The target is a bacterial SRPBCC domain-containing protein: MDTSTIPGFGLGVRSLVKTMEVAALPDDVWAAWTSNEGITSWWGPAAVNIELRIGGAYEILFSLDPPEGERGSEGCRVLAYVPGESLSFTWNAPPHLPLRSSNTWVVLSFDDAGSGRTAVRLVHTGFLDGPDWDDYMAYFDSAWGYVLDLLRDHWS

The starting binder is a nanobody, numbered sequentially along its chain: QVQLVESGGGLVQAGGSLRLSCTASGRTLFIYAMAWFRQAPGKERDRVSAIYISSGSTWYHDSVKGRFTISRDNAKNTVYLQMNSLKPEDTAVYYCAAQVHTFRDSRENYDYWGQGTQVTVSS

In silico complex, binder last:
């Protein structure tokens, strides 16, 4: 899995980039990210609330034991998508880090890599400068690595 | 990297009390939750109690609710489990665990574990 940081466009934002391949067709990999059943099949959270429309919920709740608001991606929303090709949604810091109310966002791209495989590119962007933002980025550098390994292993 | 060290286990008569302690060291700023688990011989490991560091919210397994209290020292990376009205069925190895990652629903959702401390409740 490839990881890098992309400078912002002079707007003071930074990005994480992860790339990988999975052994499935682009439509299937895209579908795995865009429905309750899809996310549940490979990521396995306690609950999922995805409404696939602009501004719809994109909420993945990893445990129901904590109070509401501390369960996962509460308040995150779908930003854009092209079926089989791309998906974008807002994302938030985990509950125990500062800046949870400050939006970042994710852009996923799904490209045909031939031989029944898909090249997946995940860009998590909107990180500003500062030590709290550095901690936020470091958390997701590790977290997306783990999550994308689950995605890859789903079709291995 | 987080290291967890438990203490406070031992032998106690039914109806007695014990207090377990767990001290975390290393990269403790990323700890989301700390929990106590227990495993009796031949049984699966079960979560007994948890505390969520940001909110201070607590969770208890039904079998210990009202008898056990989890708490945290705000100035330290230490959690406690006060165990009152102990019963022989509370006999187990008790493990401290810490959750750093909130992005997965693993079976226990806990990334770091202590080596465990024995609690034995005699009848």

The site combines a largely aromatic helical surface (Trp43, Tyr139, Ala143, Tyr146, Val147), an acidic, proline-rich loop (Phe62 to Glu70) and a loop bearing Pro95, His96 and Leu97. The binder's CDR3 faces mainly the helices, CDR2 the acidic loop and CDR1 the His96 loop. All structures and effects on binding are computed, not measured. Each variant is built on and compared with the template, the best design so far.

## Variant 1: H101F

With H101F in CDR3, the modelled interface improves. Histidine only grazes the target's Tyr139 and Ser142, whereas phenylalanine rests against both. The larger, less polar ring probably covers this helical surface better. The variant becomes the template.

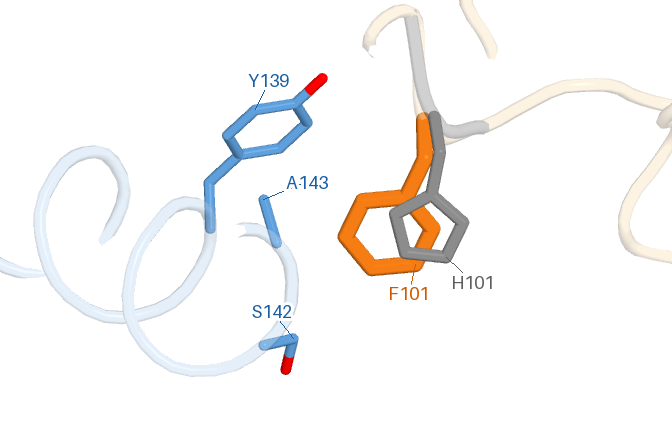
H101F beside Tyr139, Ser142 and Ala143, with the old side chain gray, the new one orange and target residues blue. Throughout, dashed lines are the polar contacts of just the one model drawn; the text goes by what most predictions agree on, which may be fewer bonds.

## Variant 2: Y32N

Y32N in CDR1 is predicted to be tolerated. Tyrosine hydrogen-bonds to the backbone of the target's Glu70 and lies against Pro95 and His96. Asparagine keeps only His96, but adds a hydrogen bond to it, which may compensate. The template stays.

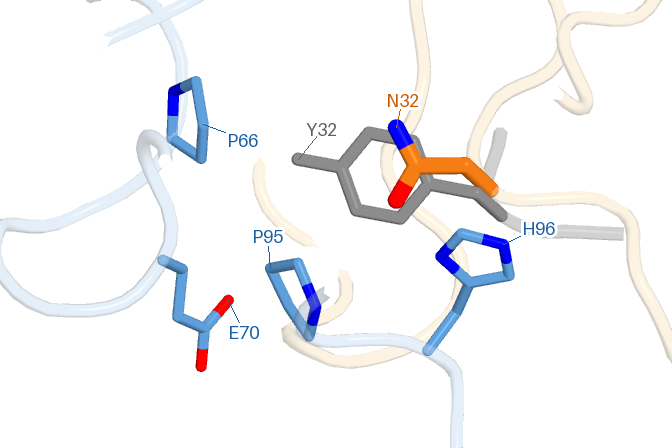
Y32N with the target's Pro66, Glu70, Pro95 and His96.

## Variant 3: T102V and E108T

Together, T102V and E108T leave the modelled interaction about as strong as before. In CDR3, valine gives up threonine's side-chain hydrogen bond to the target's Tyr139, keeps the backbone one and meets Phe62, trading polar for nonpolar contact. Binder position 108 makes no lasting contact in either form. Neither edit is kept.

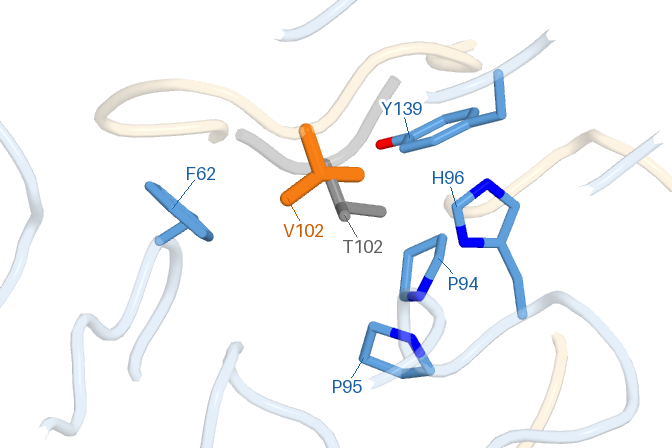
T102V among the target's Phe62, Pro95, His96 and Tyr139.

## Variant 4: Y52R and F103L

The modelled interface deteriorates sharply with Y52R and F103L. In CDR2, arginine loses tyrosine's contacts with the target's Asp65 and Pro66 and finds no steady partner, despite the nearby acids. In CDR3, leucine still reaches Trp43, Ala143 and Val147, but no longer Phe62 or Tyr146. The binder shifts, and its Phe30 and Tyr32 lose their hydrogen bonds. Either lost ring could be responsible, and both edits are dropped.

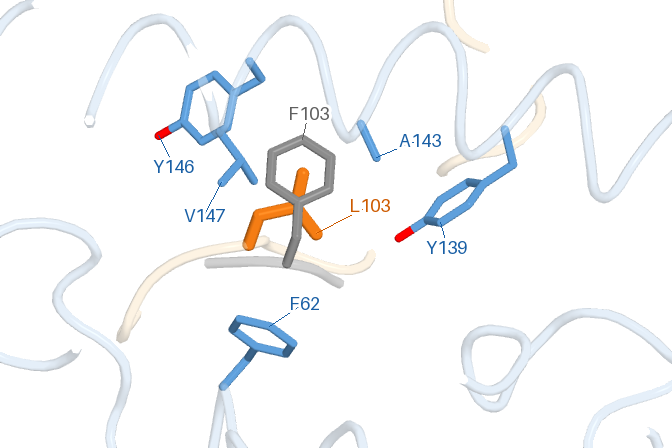
F103L with the target's Phe62, Ala143, Tyr146 and Val147.

## Variant 5: L29D and T102V

Pairing L29D with T102V is predicted to be advantageous. Val102 again meets the target's Phe62 and keeps its backbone bond to Tyr139. In CDR1, Leu29 had no steady contact, and aspartate brings a like charge close to the target's Asp135, while the binder's Arg27 gains a salt bridge to that residue. The same bridge and valine appeared in variant 3 without benefit, so the contacts do not readily explain the gain. Both edits enter the template.

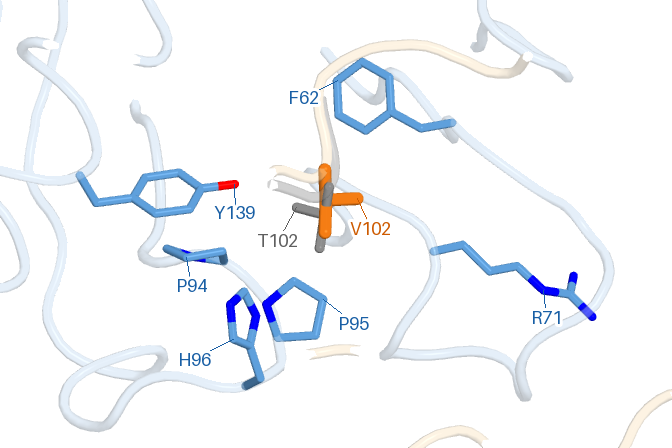
T102V with the target's Phe62, Arg71, Pro95 and Tyr139.

## Variant 6: Y32K and F103L

Y32K with F103L is predicted to be severely damaging. The model finds no reliable placement for the binder, so new contacts cannot be read. The edits remove one ring from the target's Pro95 and His96 and another from Tyr146 and Val147. Their effects cannot be separated, and the template is retained.

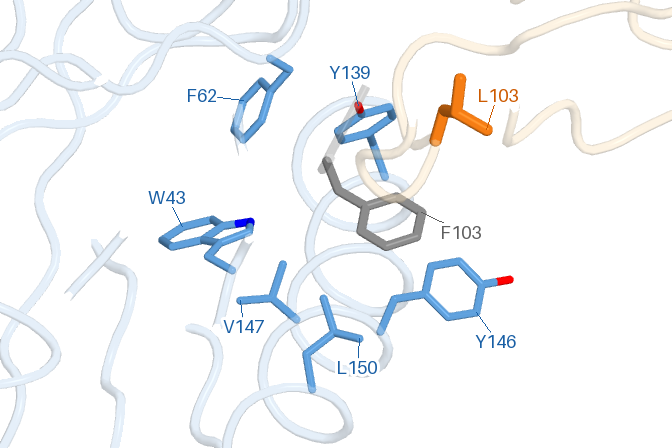
F103L, laid onto the template's pose, near the target's Trp43, Tyr146 and Val147.

## Variant 7: Y52L

On its own, Y52L makes the modelled interaction weaker. Leucine touches the target's Pro66 but leaves Asp65. The salt bridge from the binder's framework Arg47 to Asp65 also disappears, as do the contacts of its Tyr32 with Glu70 and Pro95. A flat ring seems to support this loop better than a branched side chain does. The edit is discarded.

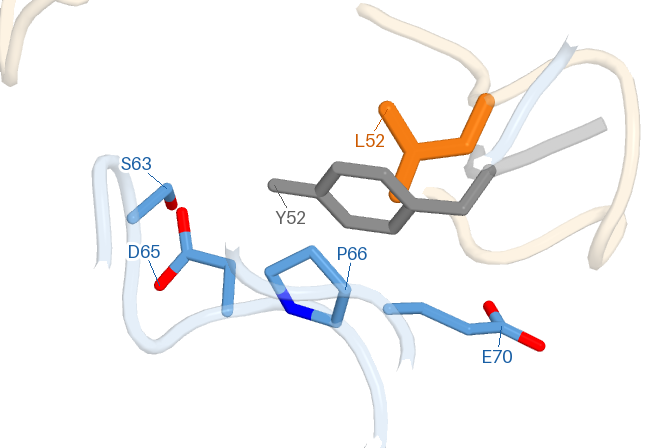
Y52L beside the target's Ser63, Asp65, Pro66 and Glu70.

## Variant 8: S57T and F101Q

When S57T and F101Q are combined, the modelled interface deteriorates. In CDR2, serine sits against the target's Pro67, while threonine only brushes that loop. Glutamine keeps Tyr139 and reaches Tyr146, but leaves Ser142 and Ala143. A polar amide may cover the helix less well than phenylalanine, in keeping with variant 1, though threonine could share the blame. Neither is carried forward.

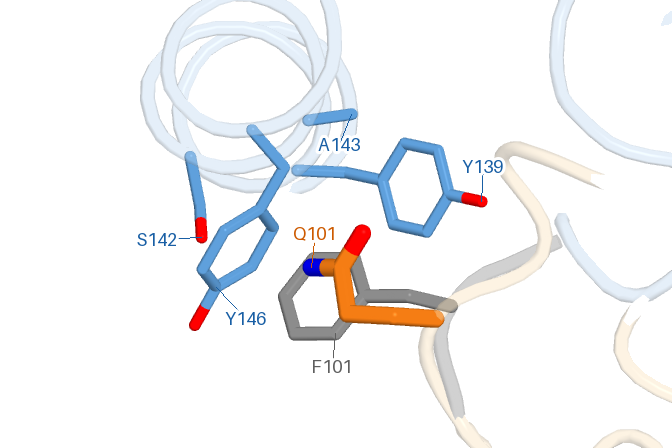
F101Q with the target's Tyr139, Ser142, Ala143 and Tyr146.

## Variant 9: Y32F and F101M

The modelled interaction gets weaker with Y32F and F101M. Phe32 stays against the target's Pro95 and His96 but lacks the hydroxyl that bonded to Glu70, and the binder's Phe30 loses its backbone bond to His96. Met101 touches the same residues as phenylalanine, though with a more flexible chain. Lost hydrogen bonding or lost rigidity could each contribute. The template stands.

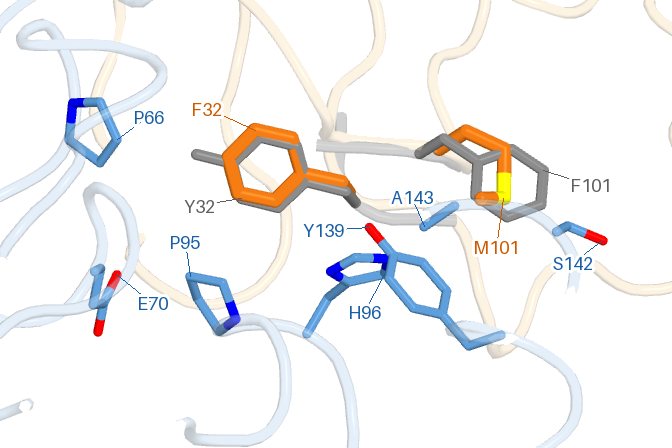
F101M and Y32F with the target's Glu70, Pro95, His96, Tyr139, Ser142 and Ala143.

## Variant 10: R27L

R27L in CDR1 has little effect on the modelled interface. The salt bridge to the target's Asp135 goes, and leucine makes no lasting contact. The binder's Asp29 also ceases to lie close to Asp135, so relief of repulsion may offset the loss. The template keeps Arg27.

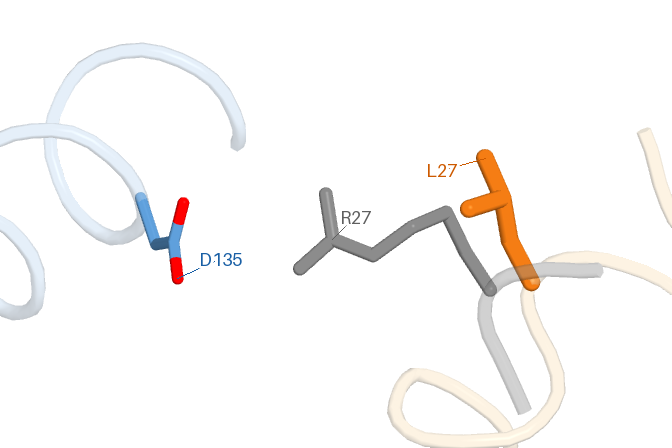
R27L near the target's Asp135.

## Variant 11: Y52F and D105N

The modelled interface improves when Y52F joins D105N. Phenylalanine preserves the contacts with the target's Asp65 and Pro66, suggesting that the ring matters more than the hydroxyl. In CDR3, Asp105 had a backbone hydrogen bond with the target's Phe62, whereas asparagine only skims Gly44 and Phe62. Removing a negative charge near an acidic loop may help, but neither edit is tested alone. This variant becomes the template.

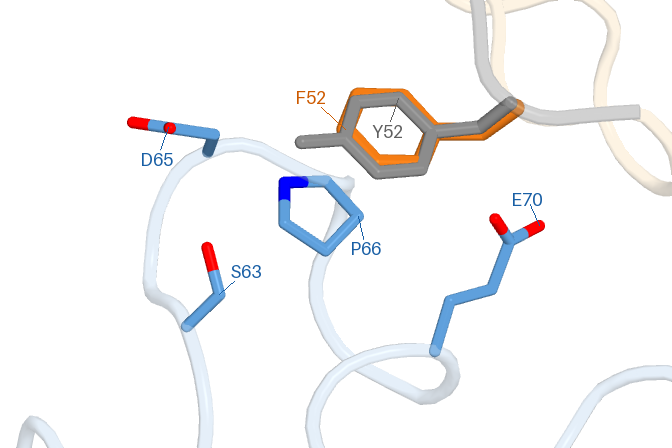
Y52F beside the target's Ser63, Asp65, Pro66 and Glu70.

## Variant 12: Y32K and N105D

With Y32K and N105D, the modelled interaction gets far weaker. As in variant 6, no dependable pose emerges. Since earlier templates carried Asp105, suspicion falls mainly on Lys32, whose charge may fit poorly against the target's Pro95 and His96, where neutral asparagine was tolerated. Both edits are dropped.

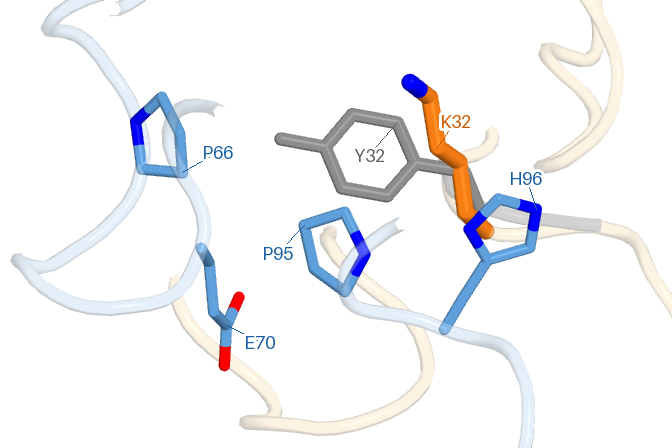
Y32K, laid onto the template's pose, with the target's Pro66, Glu70, Pro95 and His96.

## Variant 13: D29Y and S55H

D29Y plus S55H is predicted to be strongly damaging. Asp29 has no steady contact in this template, while tyrosine reaches the target's Leu97 and Pro98. In CDR2, histidine leans on the target's Glu70 without serine's hydrogen bond. The binder's Arg27 loses its salt bridge, and CDR3 contacts rearrange toward the target's Leu150. The added bulk may disturb the overall fit. The template is unchanged.

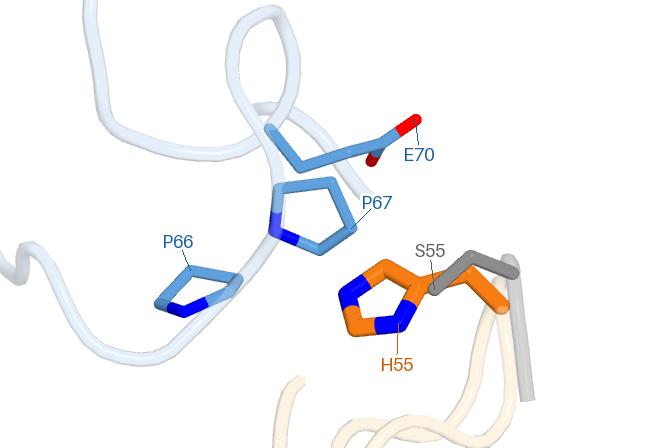
S55H beside the target's Pro66, Pro67 and Glu70.

## Variant 14: F30L

The CDR1 edit F30L is predicted to be tolerated. Leucine loses the ring's contacts with the target's Leu97 and Asp135 but keeps the backbone hydrogen bond to His96, which may be this position's main contribution. Phe30 remains in the template.

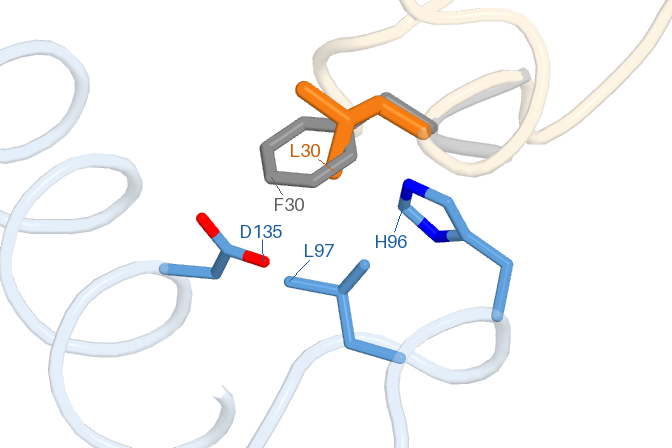
F30L with the target's His96, Leu97 and Asp135.

## Variant 15: F30M and F52L

F30M and F52L together make the modelled interface deteriorate greatly. Methionine keeps the backbone bond to the target's His96 and still touches Leu97, though not Asp135. Leu52 leaves Asp65 and Pro66 for Glu70. Variants 7 and 14 make position 52 the likelier cause. Neither edit is kept.

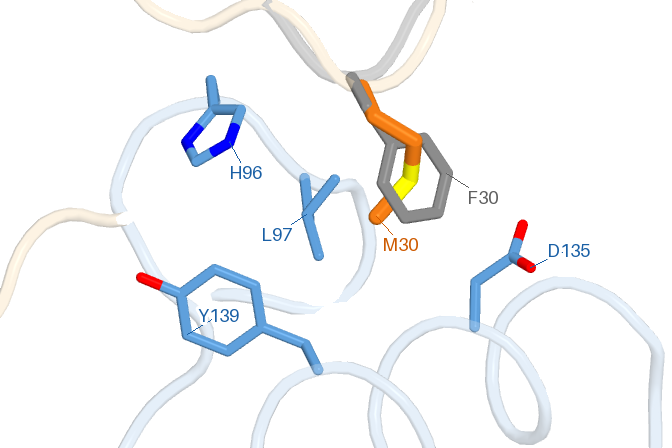
F30M with the target's His96, Leu97, Asp135 and Tyr139.

## What the target favors

The best design is variant 11, which carries L29D, Y52F, H101F, T102V and D105N and has a confidently modelled interface, much improved over the start: QVQLVESGGGLVQAGGSLRLSCTASGRTDFIYAMAWFRQAPGKERDRVSAIFISSGSTWYHDSVKGRFTISRDNAKNTVYLQMNSLKPEDTAVYYCAAQVFVFRNSRENYDYWGQGTQVTVSS

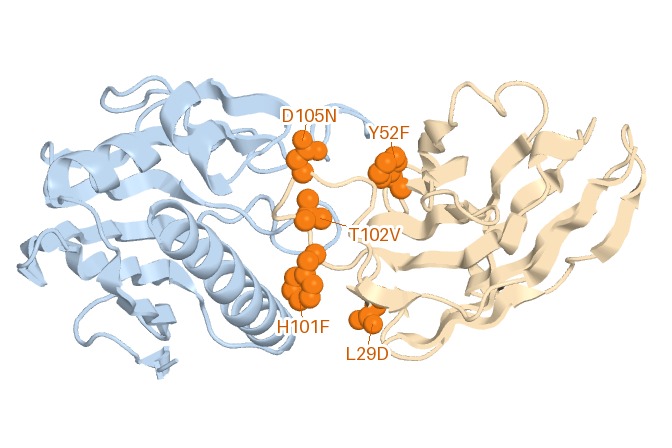
The final complex, with the target pale blue, the binder pale orange and side chains that differ from the start as orange spheres.

On the target's helices, the predictions favor aromatic binder residues: Phe101 against Tyr139 and Ser142, and probably Phe103 against Ala143, Tyr146 and Val147, although position 103 was never edited alone. Between them, threonine or valine preserves a backbone bond to Tyr139.

At the acidic loop, they favor a ring at binder position 52, over the target's Asp65 and Pro66. The best design also keeps the small Ser55 bonded to Glu70, and Arg47 and Arg107 paired with Asp65. Beside the target's His96, a neutral side chain able to hydrogen-bond appears to suit position 32, while positions 27 and 30 tolerate leucine.

The predictions argue against leucine at 52 and, from paired edits only, against arginine at 52, lysine at 32, leucine at 103, glutamine or methionine at 101, and bulky rings at 29 and 55 together.